The target is a bacterial carrier domain-containing protein, and the sequence used here may represent a single domain of it. The binding site is largely helical, with some loop residues, and combines a hydrophobic patch with acidic and basic side chains.

Target sequence: MTDAEILTLMQSSLDEVAPGWSKDVKELAPSVKFRDMNVDSVQIMEMVGIIEEQVDVQFADEDLATISKVGDMLALIKKVTA

Starting nanobody (VHH) sequence: QVKLEESGGGSVQTGGSLRLTCAASGRISSRLVVGWFRQAPGKEREFVSGIWLSSGRTGYADSVKGRFTISRDNAKNTVDLQMNSLKPEDTAIYYCAARYVFFGDNREEDYVYWGQGTQVTVSS

Predicted structure:
């Protein structure tokens, strides 16, 4: 998947699980930290679940533990869908 | 939703042992980290121990290493804290809490589910 396709998937997943996520950020850019978004950790976990279903993978827990910003999730998705 | 309920608190003498149990109910995910926090009178709540439900990986605060052991039973959805060689400074309300495995640091603010707490009193 391209970076743009992955970011679109992340955005559509966030729109579903956390409709107000964009109130505090202008766009879903790689430098944006999940802790700076209007989301809680349950909503982040729900987003991850939608992504896993769409790309037919299950991310390792140790990989998820390293994620702090959008770019980290982008890199993980690229790694497992390559 | 996840509901956490602590049990096993009580009073013991210095050098004694207690075993706390955290029972989890509701939609339990293997991606939870279950931890114990404690708050002594007049002090800030502090991390005691945590366990990753999927891998069984554990962590301990320095003040309890070698004396406390955390364990899990995923079939029963319980997490236990075995507390040995108890000291008066271990006197506190002990809380079970859970967070998801995101973020590598173990910040209290990442814990989204909390129990009501159970009192542990260690007398001289």
């Amino acid at each position: 998947m391209t970076d743009a396709e992955i970011l679109t998937l992340m955005q559509s997943s966030l729109d579903e699980v956390a409709p107000g996520w964009s109130k505090d950020v202008k766009e879903l850019a790689p430098s944006v930290k999940f802790r700076d978004m209007n989301v809680d950790s349950v909503q982040i976990m729900e987003m991850v679940g939608i992504i896993e279903e769409q790309v037919d993978v299950q991310f390792a827990d140790e990989d998820l533990a390293t994620i702090s910003k959008v770019g980290d999730m982008l890199a993980l998705i690229k790694k497992v869908t390559a | 939703q996840v509901k956490l309920e602590e049990s096993g608190g009580g009073s013991v003498q210095t050098g004694g042992s207690l075993r706390l149990t955290c029972a989890a109910s509701g939609r339990i995910s293997s991606r939870l980290v279950v931890g114990w926090f404690r708050q002594a009178p007049g002090k800030e709540r502090e991390f005691v121990s945590g366990i990753w439900l999927s891998s069984g990986r554990t962590g301990y605060a320095d003040s309890v290493k070698g004396r406390f052991t955390i364990s899990r039973d995923n079939a029963k959805n319980t997490v236990d804290l075995q507390m040995n060689s108890l000291k008066p400074e271990d006197t506190a309300i002990y809380y079970c809490a859970a967070r998801y495995v995101f973020f590598g640091d173990n910040r209290e603010e990442d814990y989204v589910y909390w129990g009501q707490g159970t009192q542990v009193t260690v007398s001289s």

Residues are numbered sequentially along each chain, not by an antibody scheme. The nonpolar part of the target site includes Phe34, Val42, Ile44, Met45, Val48 and Leu64, and its charged residues include Arg35, Glu52 and Asp61. The starting nanobody meets this surface mostly through CDR3, with further contacts from CDR1 and CDR2. All structures and outcomes described here come from prediction, and none has been measured. Each round modifies the parent sequence, meaning the best design up to that point, and is compared with it.

## Round 1: F102H

Histidine replaces Phe102 of CDR3, whose ring lies against target Ile44, Met45, Val48 and Leu64. The modelled interaction gets much weaker, and the parent sequence is kept. The variant cannot be placed reliably on the target, probably because a polar imidazole is poorly suited to burial among these nonpolar side chains.

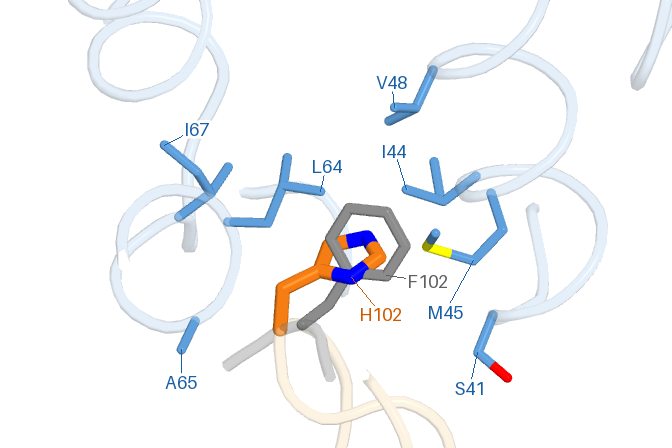
F102H is shown with the old side chain in gray, the new one in orange and target residues, including Ile44, Met45, Val48 and Leu64, in blue. Throughout, dashed lines are the polar contacts of just the one model drawn; a bond that most other predictions lack is treated as absent in the text.

## Round 2: F103Y

This replacement adds a hydroxyl to CDR3 Phe103, which contacts target Phe34, Arg35 and Ile44. The variant outperforms in silico and becomes the parent sequence. Tyr103 keeps Phe34 and Arg35, exchanges Ile44 for target Ser68, and forms main-chain hydrogen bonds with target Ala65 and Ile67. The hydroxyl may favor a more polar setting for the ring, bringing the two backbones into register.

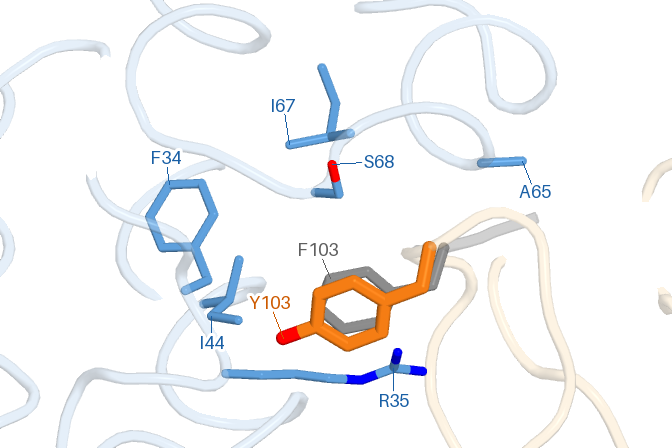
F103Y is shown with target Phe34, Arg35, Ile44, Ala65, Ile67 and Ser68.

## Round 3: V101I+Y111F

In the current model, CDR3 Val101 only grazes target Asp61, Leu64 and Ala65, while Tyr111 of the same loop has no persistent target contact. Replacing both is computed to be favorable, and the pair is carried forward. Ile101 rests against Asp61 and Leu64, whereas Phe111 stays off the interface. The extra carbon of isoleucine plausibly fills a gap, but neither replacement is tested alone, so the gain belongs to the pair.

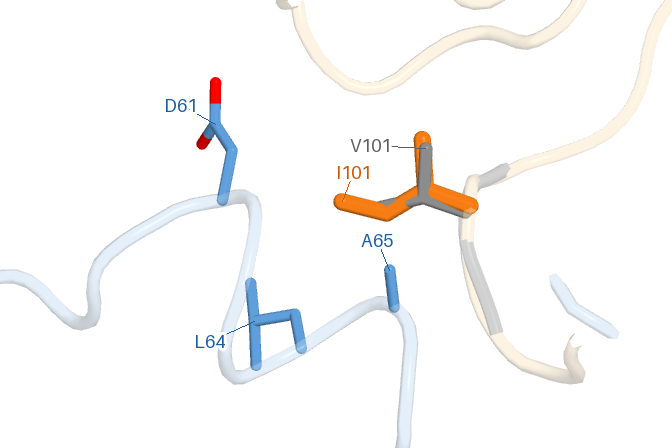
V101I is shown with target Asp61, Leu64 and Ala65.

## Round 4: Y103F

Binder Tyr103, which contacts target Phe34, Arg35 and Ser68 and pairs with the Ile67 backbone, returns to phenylalanine. The variant underperforms in silico by a wide margin and is discarded. The ring retains Phe34 and Arg35 but now meets target Ser41 and Ile44, and the main-chain bond disappears. This supports the idea that the hydroxyl helps set the position of the loop.

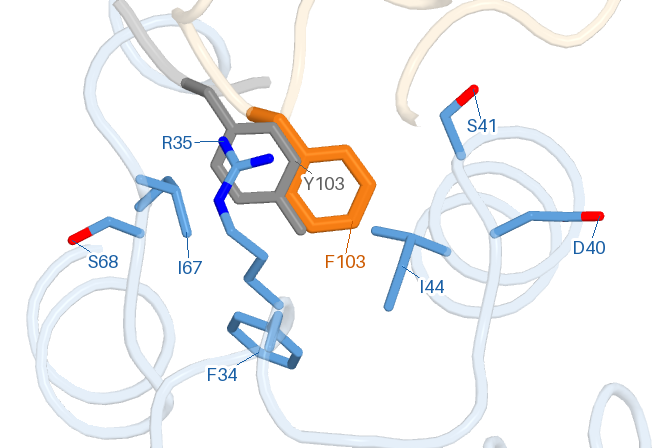
Y103F is shown with target residues including Phe34, Arg35, Ser41, Ile44, Ile67 and Ser68.

## Round 5: S30L

Ser30 in CDR1, hydrogen-bonded to target Asp61, becomes leucine. The modelled interaction is essentially unchanged, and the parent sequence retains serine. Leu30 makes no lasting contact with the target, which suggests that the hydrogen bond contributes little.

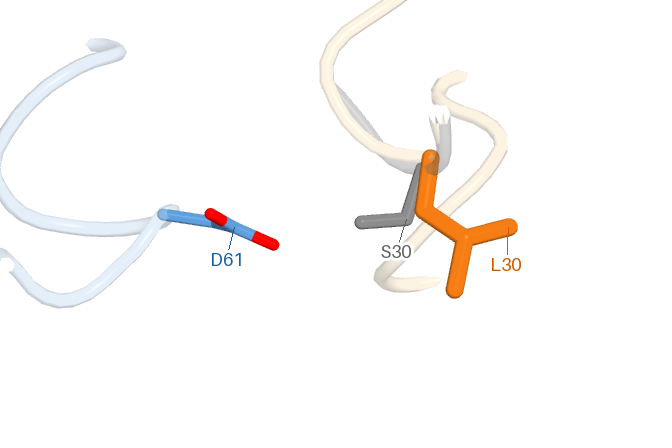
S30L is shown with target Asp61.

## Round 6: Y103H

Histidine takes the place of binder Tyr103, the residue touching target Phe34, Arg35 and Ser68 and bonded to the Ile67 main chain. The replacement is computed to be strongly unfavorable, so tyrosine stays. His103 contacts only target Phe34 and Ile44, although binder Phe102 also reaches Phe34. Like phenylalanine, histidine settles toward Ile44 without the backbone pairing, so a polar ring alone seems insufficient without the reach of tyrosine.

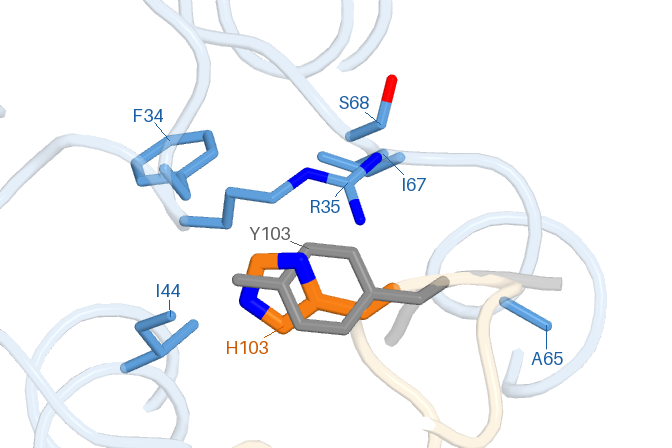
Y103H is shown with target Phe34, Arg35, Ile44, Ala65, Ile67 and Ser68.

## Round 7: R31V

Valine replaces CDR1 Arg31, which forms salt bridges with target Glu52 and Asp61, donates a hydrogen bond to the Phe59 backbone and lies against Leu64. The modelled interaction becomes far weaker, and the variant is dropped. No dependable binding arrangement emerges. A short hydrocarbon side chain offers neither charge nor hydrogen bonds, which probably leaves this acidic region without a partner.

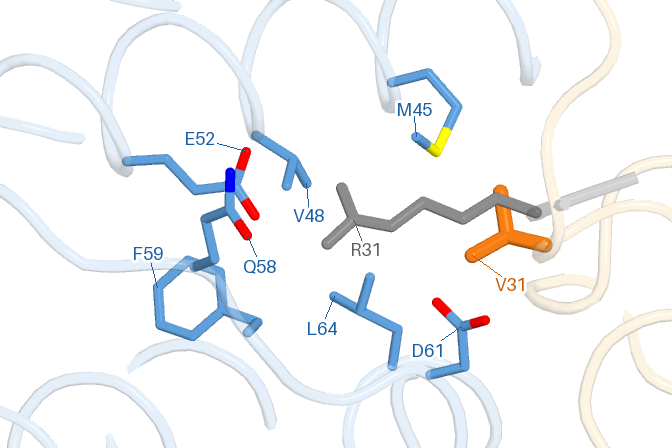
R31V is shown with target residues including Glu52, Phe59, Asp61 and Leu64.

## Round 8: S30D+V112T

The replacements affect CDR1 Ser30, hydrogen-bonded to target Asp61, and CDR3 Val112, which rests on target Asp40 and Val42. Together they underperform badly in silico, and neither is retained. Asp30 makes only marginal contact with Asp61. Thr112 keeps Val42 and hydrogen-bonds to target Ser41, while binder Tyr113 also reaches Val42. Repulsion between the neighboring aspartates is a plausible cause, though this round cannot separate the replacements.

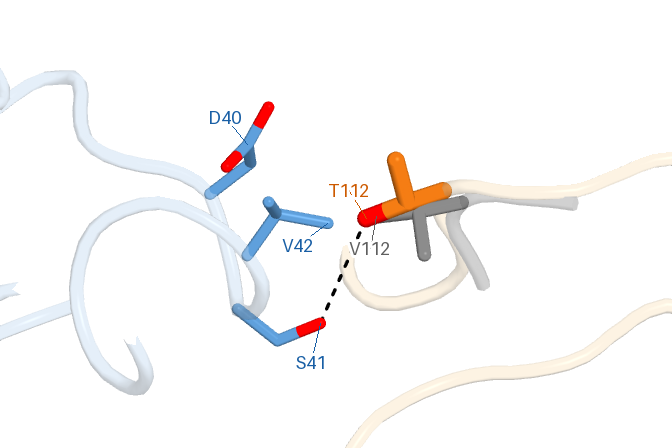
V112T is shown with target Asp40, Ser41 and Val42.

## Round 9: Y100L

Leucine is substituted for CDR3 Tyr100, which covers target Ser41, Val42 and Met45 and hydrogen-bonds to Ser41 through its backbone. The computed effect is strongly unfavorable, leaving the parent sequence in place. Leu100 touches the same residues but lacks the hydrogen bond, and binder Tyr103 loses target Phe34. The broad tyrosine ring may hold the loop in a shape that serves its neighbors as well.

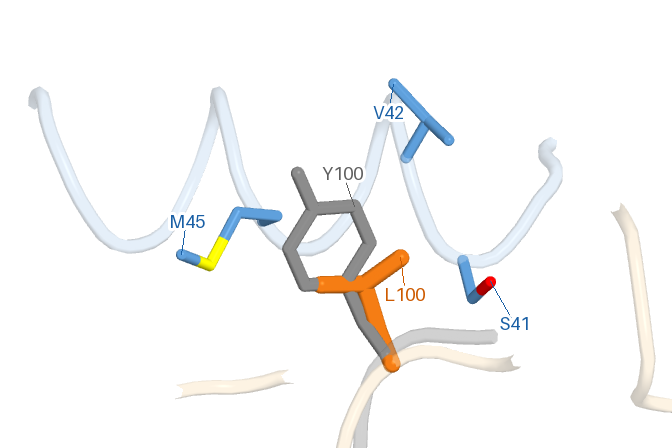
Y100L is shown with target Ser41, Val42 and Met45.

## Round 10: D105T+V112K

Both replacements fall in CDR3, where Asp105 forms a salt bridge with target Arg35 and Val112 contacts target Asp40 and Val42. The modelled interaction gets much weaker, and the pair is rejected. The prediction yields no reliable complex. Removing a counter-charge for Arg35 could be responsible, as could placing a long, charged lysine against Val42, or both.

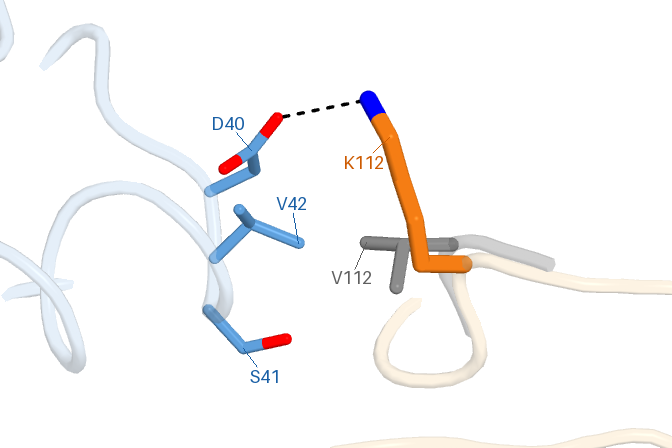
V112K is shown with target Asp40, Ser41 and Val42.

## Round 11: G104E

Glutamate replaces CDR3 Gly104, which lightly brushes target Ala65. The modelled interaction gets stronger, and G104E joins the parent sequence. Glu104 lies against target Thr66, binder Phe102 gains target Phe34, and binder Tyr103 adds a hydrogen bond to the backbone of target Arg35. A side chain here may add contact surface and restrain a flexible loop. Glu104 forms no salt bridge, so the role of its charge is uncertain.

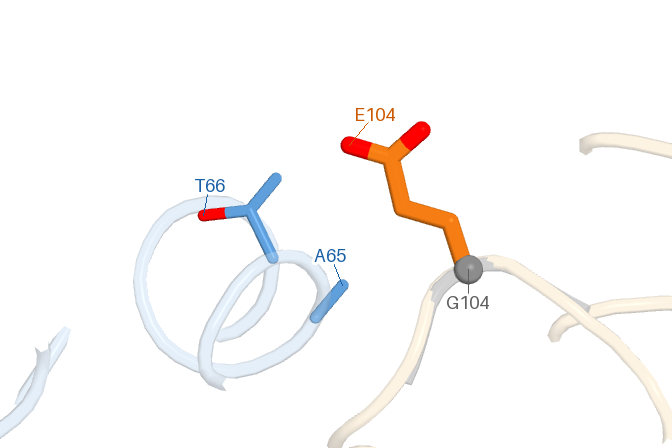
G104E is shown with target Ala65 and Thr66.

## Round 12: F102V

Binder Phe102, now surrounded by target Phe34, Ile44, Met45, Val48, Leu64 and Ile67, is shortened to valine. This variant underperforms in silico and is set aside. Val102 reaches only Ile44 and Ile67 and pairs with the Ile67 main chain, while binder Tyr103 loses its bonds to the target backbone at Arg35 and Ile67. Valine appears to suit the nonpolar setting but to be too small to fill it.

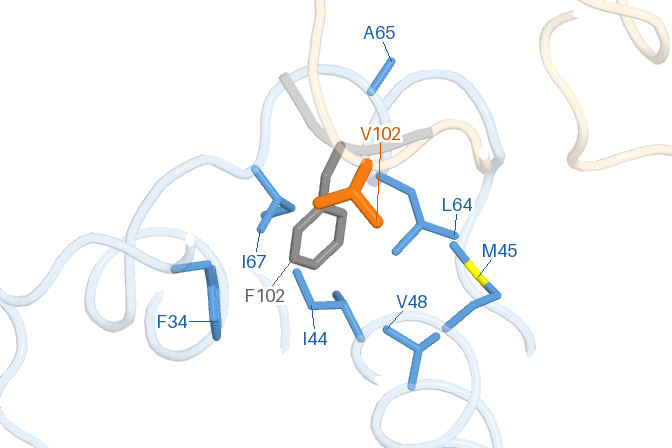
F102V is shown with target residues including Phe34, Ile44, Met45, Val48, Leu64 and Ile67.

## Round 13: S29D+W52F

Before replacement, CDR1 Ser29 has no regular target partner, and CDR2 Trp52 just reaches target Ala65. The double variant performs on a par with the parent sequence in silico and is not adopted. Asp29 and Phe52 remain equally peripheral. The contact of binder Phe102 with target Phe34 and the bond from binder Tyr103 to the target Arg35 backbone both vanish, suggesting that neither is essential.

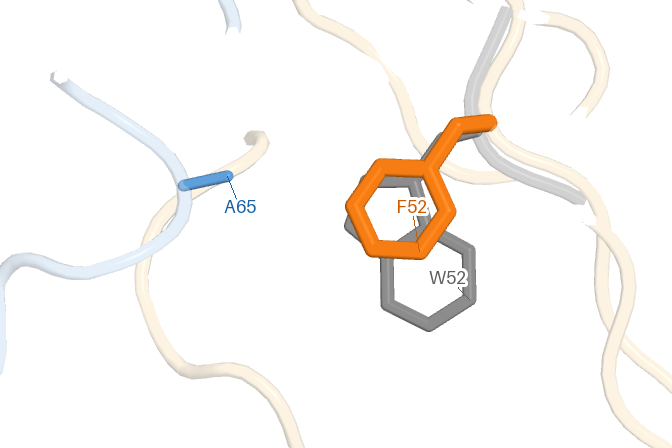
W52F is shown with target Ala65.

## Round 14: V112T

Threonine alone now replaces binder Val112, which sits against target Asp40 and Val42. The change is computed to be roughly neutral, and valine is kept. Thr112 holds Val42, joined by binder Tyr113, and the same Phe102 and Tyr103 contacts lapse as in round 13. The similar branched shape of threonine probably explains the tolerance. This points to S30D as the main liability in round 8, although the parent sequence has since acquired G104E.

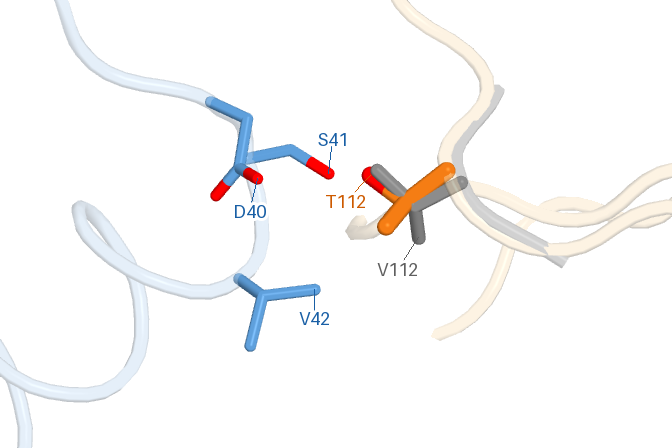
V112T is shown beside target Asp40, Ser41 and Val42.

## Round 15: S54P

Proline is introduced at CDR2 Ser54, which contacts target Asp61. The modelled interaction gets weaker, so serine remains. Pro54 still touches Asp61, but binder Ser30 loses its hydrogen bond to that residue, and the Phe102 and Tyr103 contacts noted in round 13 lapse again. Each of these losses is tolerated elsewhere, so the contacts do not readily explain the result. Proline may constrain the CDR2 backbone unfavorably.

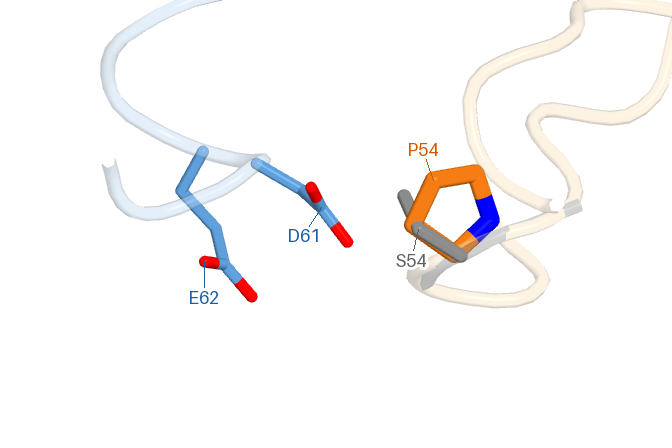
S54P is shown with target Asp61 and Glu62.

## Round 16: R31S

Serine replaces binder Arg31, the partner of target Glu52, Asp61, Leu64 and the Phe59 backbone. The replacement is computed to be unfavorable and is not carried forward. Ser31 touches target Met45 and hydrogen-bonds to Asp61, but the salt bridges are gone. Binder Glu104 loses target Thr66, and the same Phe102 and Tyr103 contacts drop out. Unlike valine, serine preserves a polar link to the acidic region, which may be why its penalty is milder.

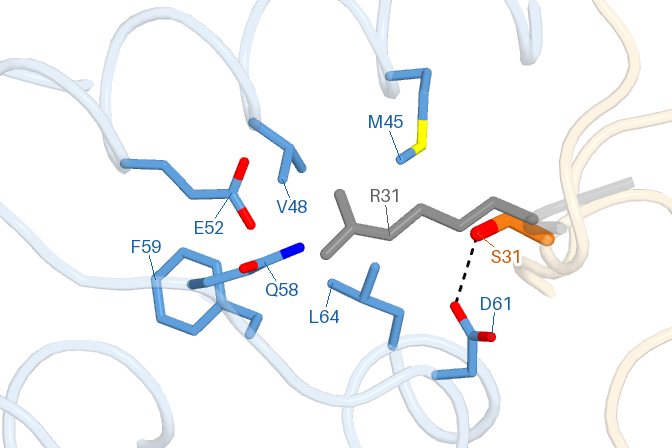
R31S is shown with target residues including Met45, Glu52, Phe59, Asp61 and Leu64.

## Round 17: S55T+Y100H

This round alters CDR2 Ser55, which has no stable target contact, and CDR3 Tyr100, which lies over target Ser41, Val42 and Met45. In silico the variant underperforms severely, and the parent sequence stands. Thr55 grazes target Glu62. His100 keeps its neighbors but loses the backbone hydrogen bond to Ser41. Binder Phe102 and Tyr103 both leave target Phe34, and Tyr103 gives up its bond to the target Arg35 backbone. The resemblance to Y100L suggests a problem at position 100, though a contribution from S55T cannot be excluded.

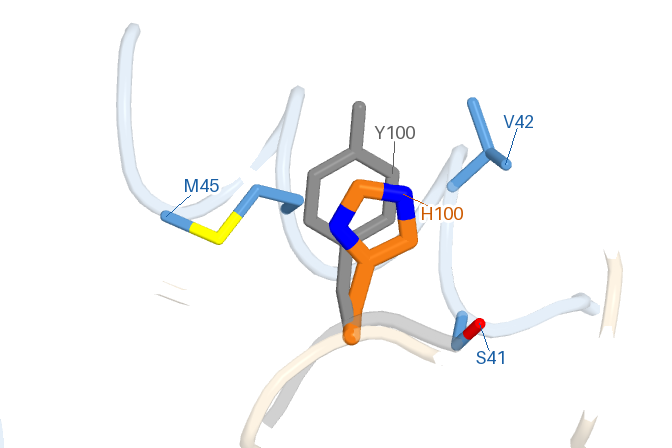
Y100H is shown with target Ser41, Val42 and Met45.

## Round 18: F102S

Binder Phe102 is changed to serine amid its target neighbors Phe34, Ile44, Met45, Val48, Leu64 and Ile67. A far weaker modelled interaction results, and phenylalanine is retained. As with histidine, no trustworthy placement of the nanobody is found. Both polar replacements are more disruptive than valine, implying that this position needs nonpolar character first and sufficient bulk second.

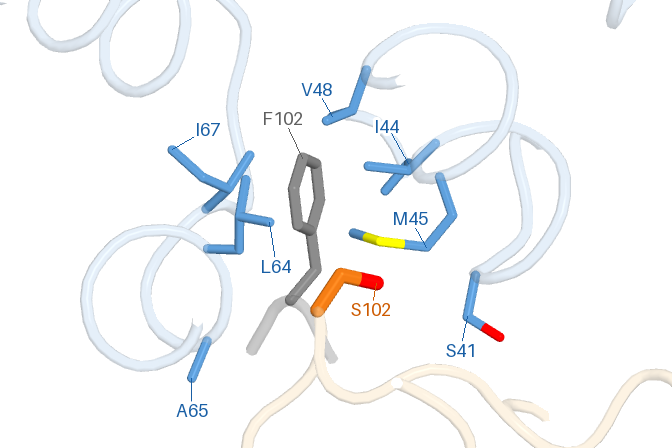
F102S is shown with target residues including Ile44, Met45, Val48, Leu64 and Ile67.

## Round 19: S55R

Arginine replaces CDR2 Ser55, which does not consistently touch the target. The variant underperforms in silico and is not kept. Arg55 lies against target Glu62 and forms a salt bridge with it, and binder Glu104 gains a main-chain bond with target Ala65. However, binder Tyr100 loses its bond to target Ser41, and binder Phe102 loses target Met45 and Leu64. The peripheral charge pair may draw the nanobody away from more valuable central contacts.

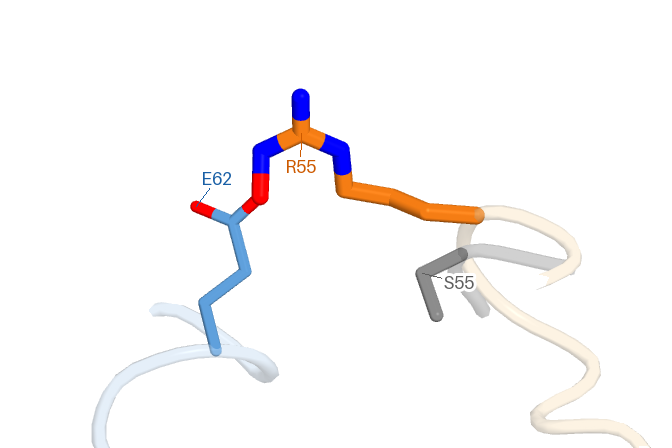
S55R is shown with target Glu62.

## Final design and target preferences

The best design is the parent sequence established in round 11, V101I+F103Y+G104E+Y111F, with every retained replacement in CDR3. It far outperforms the starting nanobody in silico, and its interface is predicted with confidence.

Final sequence: QVKLEESGGGSVQTGGSLRLTCAASGRISSRLVVGWFRQAPGKEREFVSGIWLSSGRTGYADSVKGRFTISRDNAKNTVDLQMNSLKPEDTAIYYCAARYIFYEDNREEDFVYWGQGTQVTVSS

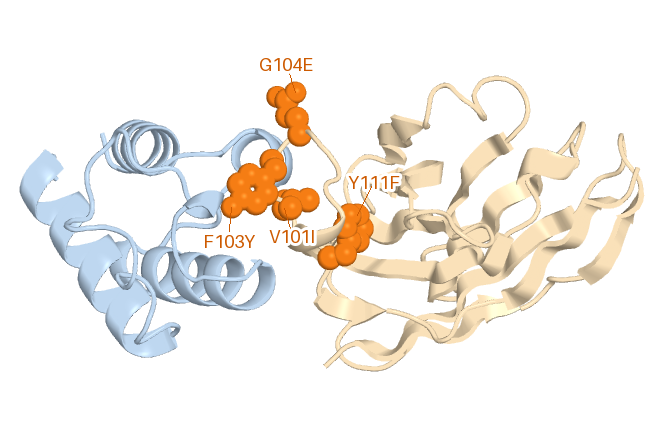
The whole final complex is shown with the target in pale blue, the binder in pale orange and the side chains that differ from the start as orange spheres.

The predictions favor a binder built around an aromatic stretch of CDR3. Position 102 calls for a large nonpolar side chain, with phenylalanine the best of those tried against target Ile44, Met45, Val48 and Leu64. Tyrosine is preferred at position 100, over target Ser41, Val42 and Met45, and at position 103, where it accompanies main-chain pairing with target Ile67. Glutamate is favored over glycine at position 104. Binder Ile101 fits against target Asp61, Leu64 and Ala65, although its computed benefit is seen only together with Phe111.

Around this core, the models favor complementary charges. Binder position 31 is best served by arginine, which reaches target Glu52 and Asp61. Binder Asp105 and Asp110 pair with target Arg35, though neither is tested in isolation. Position 112 accepts a small branched residue, either valine or threonine, and S30L and S29D+W52F are tolerated without gain.

The predictions argue against polar or small residues at binder position 102, phenylalanine or histidine at 103, leucine and probably histidine at 100, short uncharged residues at 31, proline at 54 and probably aspartate at 30. They also disfavor arginine at 55, where a new salt bridge at the rim comes with a loss of packing at the hydrophobic center.